# Shaping a nanobody against a nucleotidyltransferase domain protein

The target was a polymerase beta nucleotidyltransferase domain-containing protein from Bacillota, possibly a single domain of it, and the binder was a nanobody (VHH).

Target sequence: MPVKKYTIEEIKAIVEPIARKYGVARVYLFGSYARGDVIENSDVDFRVDKGSLKGMFALCGLYTELEEALEMKVDVFTTGSLEDDFLQKIKNEEILLYAE

Starting nanobody: QVQLVESGGGLVQAGGSLRLSCAASGLIDSILAMAWFRRAPGKEREFVAAISWIFDLTYYADSVKGRFTISRDHAKNTVSLQMNSLRPEDTAVYYCAAALKGSRIPGPEPGSFPYWGQGTRVTVSA

Residues were numbered sequentially along each chain, not by an antibody scheme. Every structure and every effect on binding came from a predictive model, not from measurement.

The site lay mainly along a helical stretch of the target, running from hydrophobic Met56, Phe57, Leu59, Cys60 and Tyr63 to acidic Glu65 and Glu68, with Val76 on a nearby strand. The binder's CDR2 loop covered much of the hydrophobic patch, CDR1 met Cys60 and Tyr63, and CDR3 reached from Phe57 to the glutamates. Each mutant was made from, and compared with, the best design so far, called the working design.

## 1. R104P/I105P/P108A/P110F

With these four CDR3 swaps, the nanobody was predicted to bind far worse. No reliable pose emerged. Binder Arg104 had formed salt bridges with target Glu65 and Glu68, while Ile105 and Pro108 had rested on target Phe57. Losing the charge and redistributing rigid prolines could both have disrupted the loop's fit.

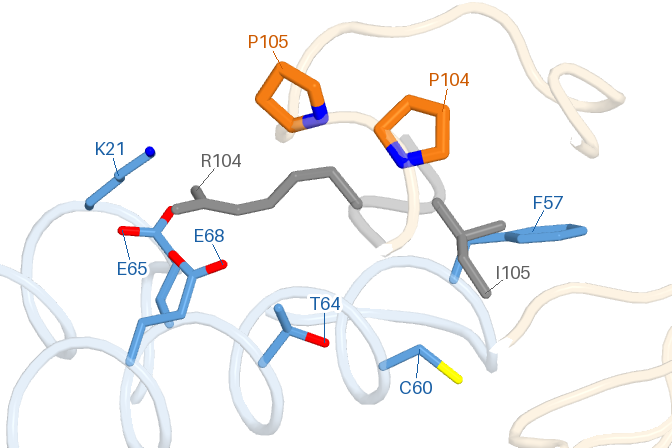
R104P/I105P overlaid on the earlier pose near target Phe57, Glu65 and Glu68, with old side chains gray, new ones orange and target residues blue. Only one of the repeated predictions is pictured each time, with dashes for its possible hydrogen bonds; some don't hold up in repeat predictions, and the text doesn't count them.

## 2. G107F

This single CDR3 swap was predicted to be very harmful. Binder Gly107 had only grazed target Phe57, and the mutant could not be placed with confidence. The loop may have needed glycine's small size or its unusual backbone freedom.

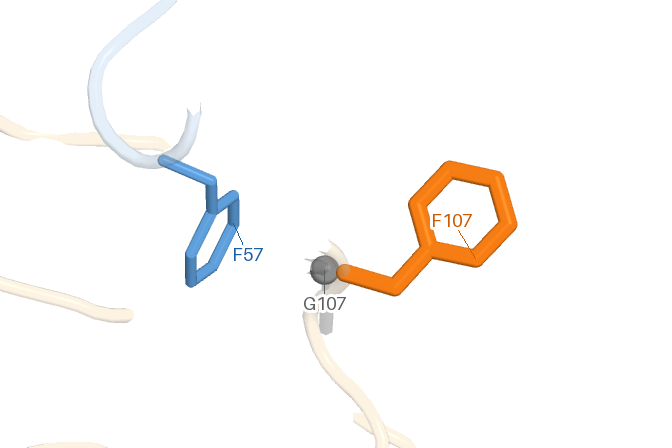
G107F overlaid on the earlier pose beside target Phe57.

## 3. I51Y/G102N/G107M/P108V

One CDR2 swap and three in CDR3 gave a mutant predicted to bind much more weakly. Its position on the target was unresolved. Of the replaced residues, only Pro108 had made substantial contact, against target Phe57, so an altered loop shape was a plausible cause.

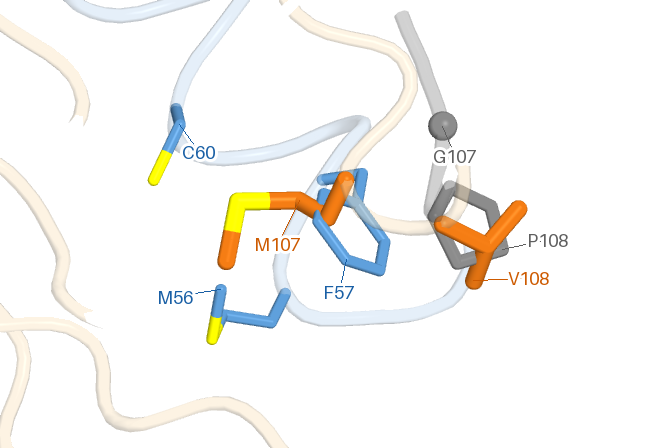
G107M/P108V overlaid on the earlier pose near target Met56, Phe57 and Cys60.

## 4. A33D/Y59E

Carrying these acidic swaps in CDR1 and CDR2, the mutant was predicted to bind better and became the working design. Binder Asp33 packed against target Met56, which alanine had hardly reached. Binder Glu59 kept tyrosine's contact with target Phe57 and added a hydrogen bond to the Met56 backbone. Carboxylates suit the exposed backbone amides at the start of a helix, which may explain the gain. Elsewhere, binder Pro106 settled onto target Cys60 and Gly61, while binder Ser103 lost its backbone hydrogen bond to target Thr64.

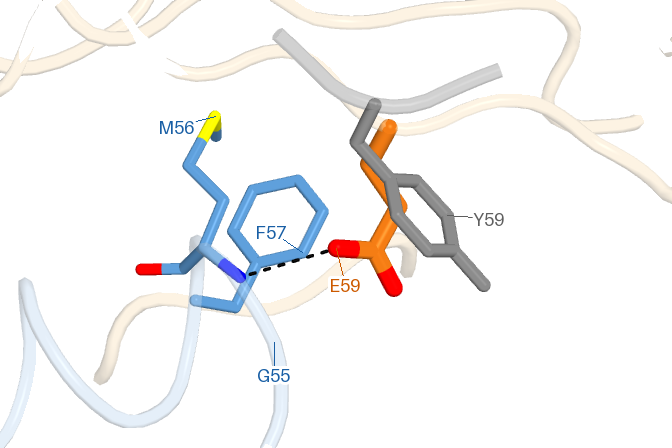
Y59E beside target Gly55, Met56 and Phe57.

## 5. F55L/G107I

These swaps in CDR2 and CDR3 were together predicted to be very harmful. Binder Phe55 had spanned target Leu59, Cys60, Tyr63 and Val76, but the smaller leucine lost Tyr63 and Val76. Binder Ile107 added bulk yet still only brushed target Phe57.

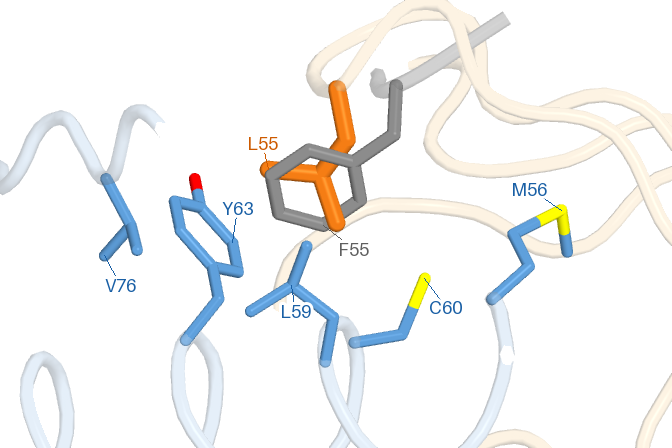
F55L among target Leu59, Cys60, Tyr63 and Val76.

## 6. E59F

With phenylalanine at this CDR2 position, the nanobody was predicted to bind far more weakly. No dependable pose remained. Phenylalanine could not supply Glu59's hydrogen bond to the target Met56 backbone. The original tyrosine had held a pose without that bond, however, so the absence of any polar tip may also have mattered.

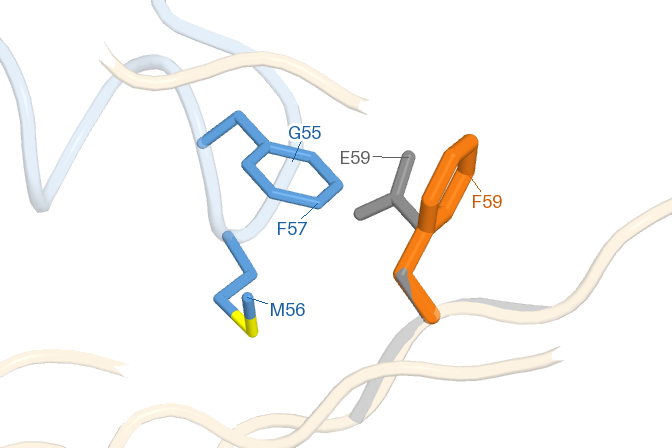
E59F beside target Gly55, Met56 and Phe57.

## 7. S52W

This CDR2 mutant was predicted to bind far worse. Binder Ser52 had sat directly against target Met56, and tryptophan left the complex without a credible arrangement. There was probably too little room for its double ring.

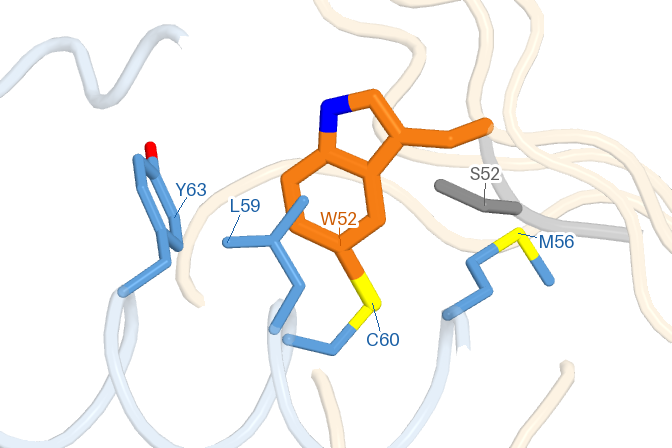
S52W near target Met56, Leu59, Cys60 and Tyr63.

## 8. P108W

Replacing this CDR3 proline with tryptophan was predicted to be strongly harmful. Binder Pro108 had lain against target Phe57, whereas the mutant had no trustworthy pose. Proline both packs well on aromatic rings and restrains the backbone, and either role may have been needed.

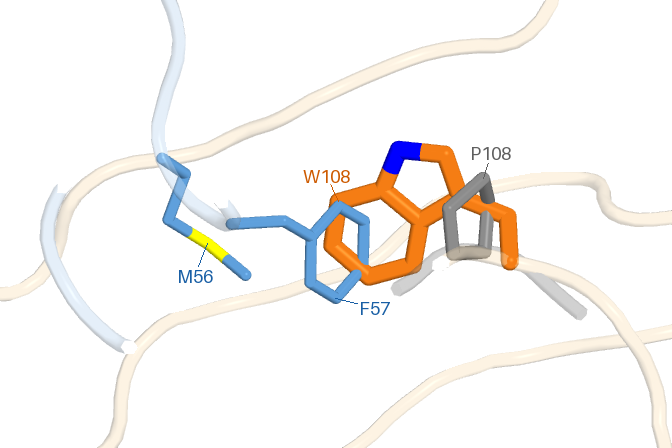
P108W overlaid on the earlier pose near target Met56 and Phe57.

## 9. L32I/F55L

The mutant with these CDR1 and CDR2 swaps was predicted to bind more weakly. Binder Leu32 had packed against target Cys60 and Tyr63, while isoleucine merely skimmed Cys60 and Thr64. Binder Leu55 again fell short of target Tyr63 and Val76. Both swaps preserved hydrophobicity, suggesting that shape and reach mattered too.

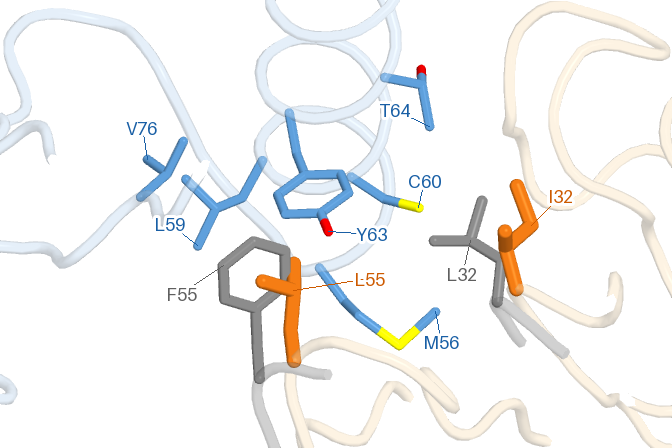
L32I/F55L near target Cys60, Tyr63, Thr64 and Val76.

## 10. L32V/D33S/T58L/G107P

Spread over all three CDRs, these swaps were predicted to be very harmful. They shortened binder Leu32 and Asp33, which had covered target Cys60, Tyr63 and Met56, and made flexible Gly107 rigid. Binder Thr58 had been peripheral. With no reliable pose, the cause could not be narrowed down.

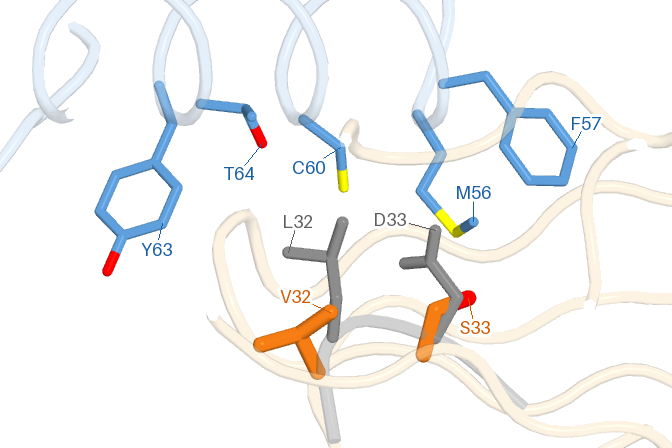
L32V/D33S overlaid on the earlier pose near target Met56, Cys60 and Tyr63.

## 11. P108L

Leucine at this CDR3 position gave a mutant predicted to bind much worse. As with tryptophan, its placement was uncertain. A hydrophobic side chain alone apparently could not stand in for proline against target Phe57.

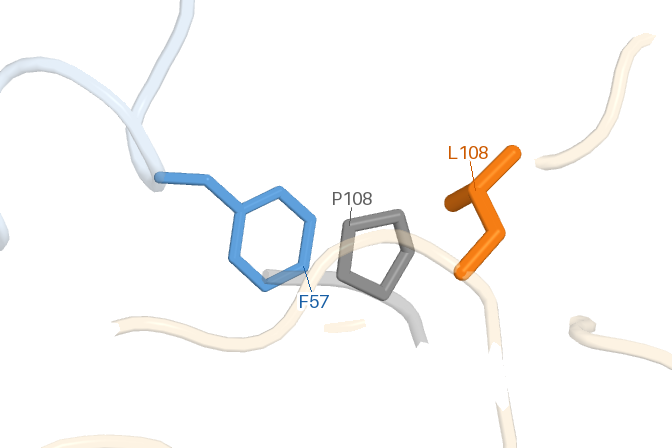
P108L beside target Phe57.

## 12. A50T

After this CDR2 swap, the nanobody was predicted to bind far more weakly. Binder Ala50 had nestled against target Phe57, and the mutant found no convincing pose. Threonine's branched, polar side chain may have been too much for a snug hydrophobic spot.

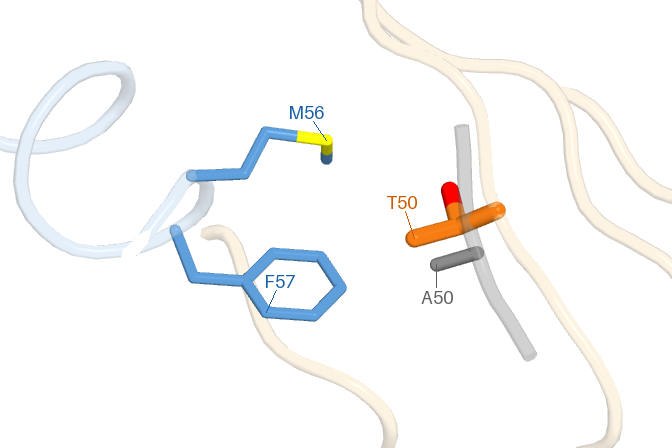
A50T beside target Met56 and Phe57.

## 13. W53F

This aromatic swap in CDR2 was predicted to be helpful, and it entered the working design. Neither residue made lasting contact with the target, although binder Ala50 regained a contact with target Met56. The contacts offered no direct explanation.

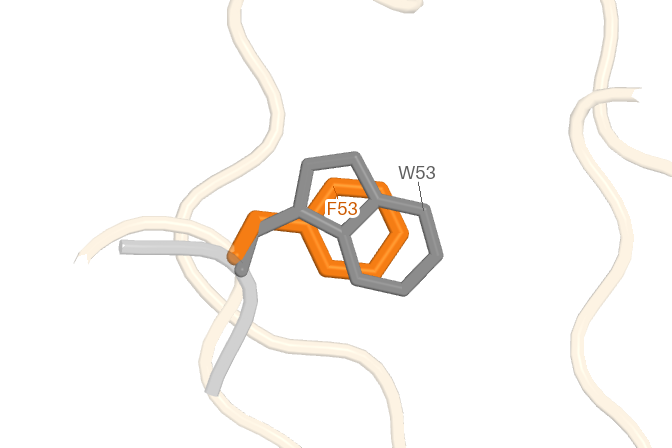
W53F, with no target residue close enough to be drawn.

## 14. I28T/F55W/A99V/I105H

Altered in all three CDRs, this mutant was predicted to bind more tightly and became the working design. Binder Trp55 kept the packing against target Leu59, Cys60, Tyr63 and Val76, and added a hydrogen bond to the Val76 backbone, something tryptophan's ring NH allows. Binder Ile105 by then had no stable contact, whereas His105 hydrogen-bonded to target Tyr22. Binder positions 28 and 99 made no steady contact before or after. The new bonds were plausible contributors, but no swap was tested alone.

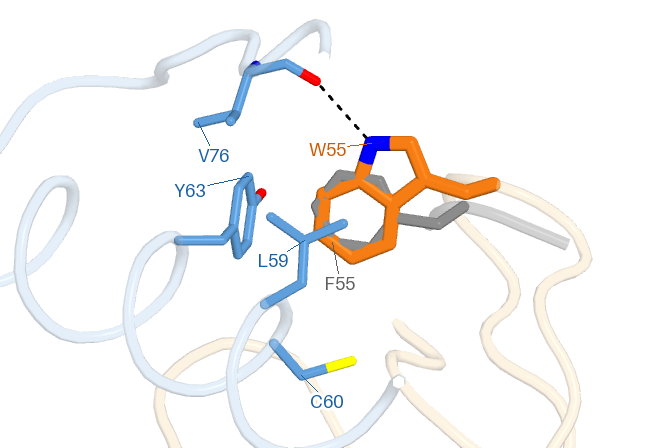
F55W among target Leu59, Cys60, Tyr63 and Val76.

## 15. W55F/P106Y

This pair of CDR2 and CDR3 swaps was predicted to be very harmful. Binder Phe55 retained the packing but lost the hydrogen bond to target Val76. Binder Pro106 had fitted against target Cys60, Gly61 and Thr64, while tyrosine lay on Phe57 and Cys60. The bond from binder His105 to target Tyr22 also disappeared, so either loop could have been responsible.

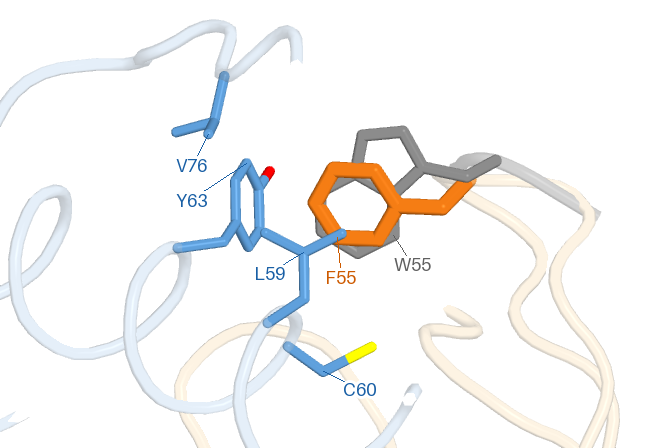
W55F among target Leu59, Cys60, Tyr63 and Val76.

## 16. H105Y/P106G

With these neighbouring CDR3 swaps, the mutant was predicted to bind far worse. Binder Tyr105 traded the hydrogen bond to target Tyr22 for packing against Phe57 and Cys60, and binder Gly106 held none of proline's contacts. A salt bridge gained between binder Arg104 and target Glu68 evidently did not compensate.

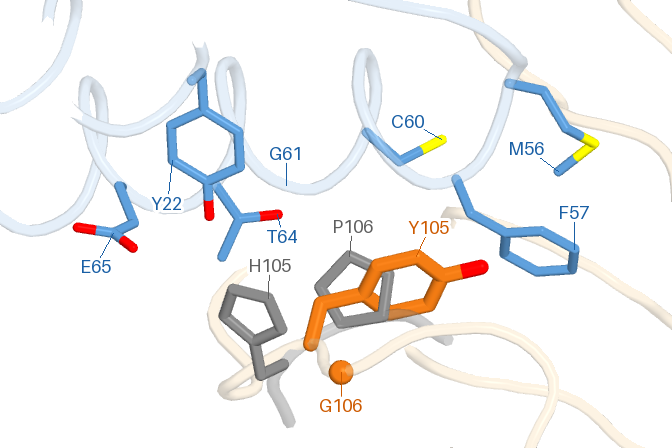
H105Y/P106G near target Tyr22, Phe57, Cys60, Gly61 and Thr64.

## 17. D33F/K101Y/G102M/H105F

These CDR1 and CDR3 swaps gave a mutant predicted to bind much more weakly. Binder Phe33 packed against target Met56 and Cys60, and binder Phe105 gave up the Tyr22 bond to lie on target Cys60 and Tyr63. Binder positions 101 and 102 lost their faint contacts. The pose shifted, taking binder Leu32 and Ile54 off target Tyr63, so the added bulk seemed to displace existing packing.

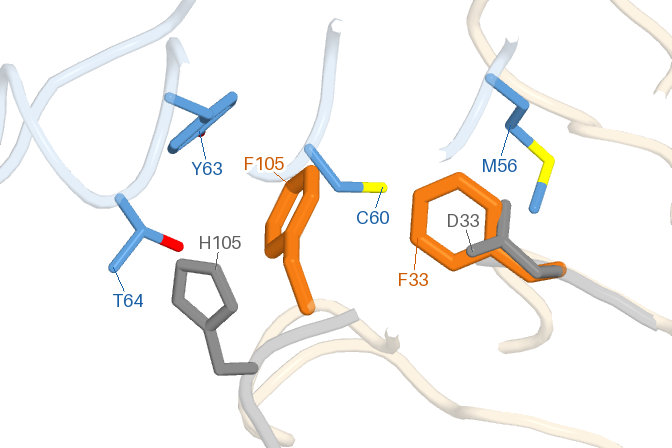
D33F/H105F near target Met56, Cys60 and Tyr63, with the old binder overlaid on the new pose.

## 18. I51M/W55I

Together, these CDR2 swaps were predicted to be harmful. Binder position 51 stayed at the fringe of target Met56. Binder Ile55 kept target Leu59, Cys60 and Tyr63 but lost both the packing and the hydrogen bond at Val76, the likelier cause.

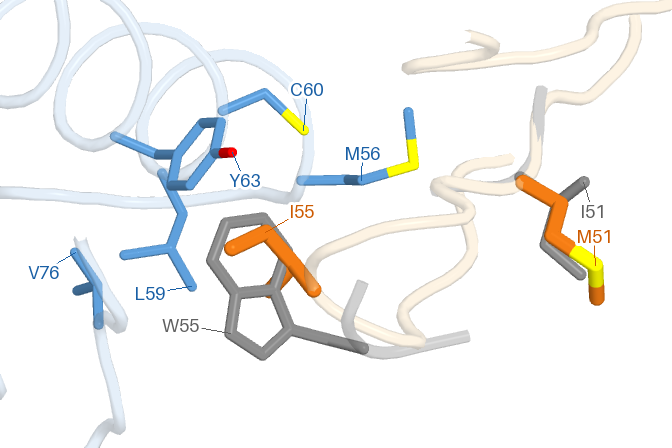
I51M/W55I near target Met56, Leu59, Tyr63 and Val76.

## 19. D33A

With alanine restored in CDR1, the nanobody was predicted to bind worse. Binder Ala33 scarcely reached target Met56. In addition, binder His105 lost its bond to target Tyr22, and binder Pro106 left target Thr64. This lone swap showed that Asp33 contributed to the predicted binding, perhaps partly by positioning CDR3.

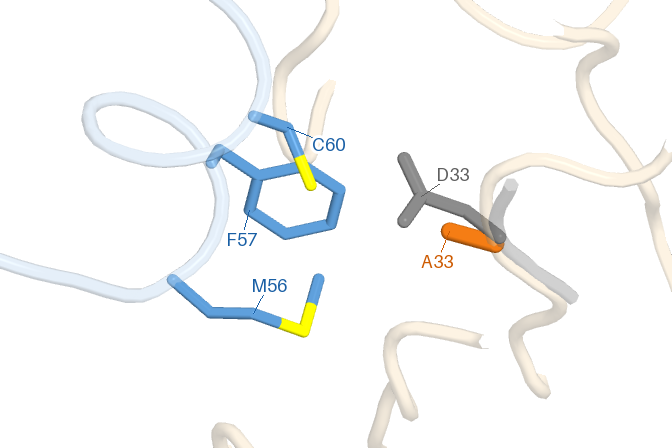
D33A near target Met56, Phe57 and Cys60.

## The final design

The best design overall was mutant 14, carrying I28T/A33D/W53F/F55W/Y59E/A99V/I105H. It was predicted to bind far better than the starting nanobody, with a confidently modelled interface.

Final sequence: QVQLVESGGGLVQAGGSLRLSCAASGLTDSILDMAWFRRAPGKEREFVAAISFIWDLTEYADSVKGRFTISRDHAKNTVSLQMNSLRPEDTAVYYCAAVLKGSRHPGPEPGSFPYWGQGTRVTVSA

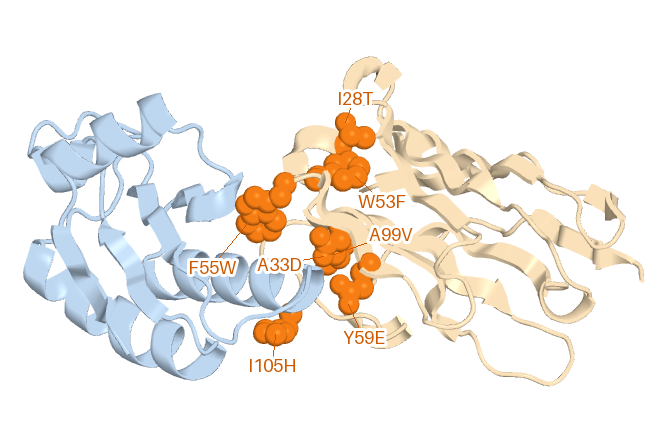
The whole final complex, with the target pale blue, the binder pale orange and side chains that differ from the start as orange spheres.

## What this target wanted from a binder

The predictions favored close packing along the target's hydrophobic helix, supported by hydrogen bonds. Binder position 55 suited a large aromatic, with tryptophan both spanning the patch and bonding to the target Val76 backbone. Around target Met56, the preferred binder residues were acidic Asp33 and Glu59, alongside small Ala50 and Ser52. Binder Leu32 and Ile54 covered target Tyr63. In CDR3, His105 offered a polar ring to target Tyr22, compact Pro106 lay against the helix, and Pro108 joined binder Phe47 and Phe113 around target Phe57.

The predictions disfavored enlarging binder Ala50, Ser52 or Gly107, replacing Pro108, and putting nonpolar residues at 33 or 59. Mutants with aliphatic residues at 55, or without His105 or Pro106, also fell behind the designs they came from, although those swaps always came with others. Hydrophobic as the site was, extra hydrophobic bulk was usually predicted to be harmful.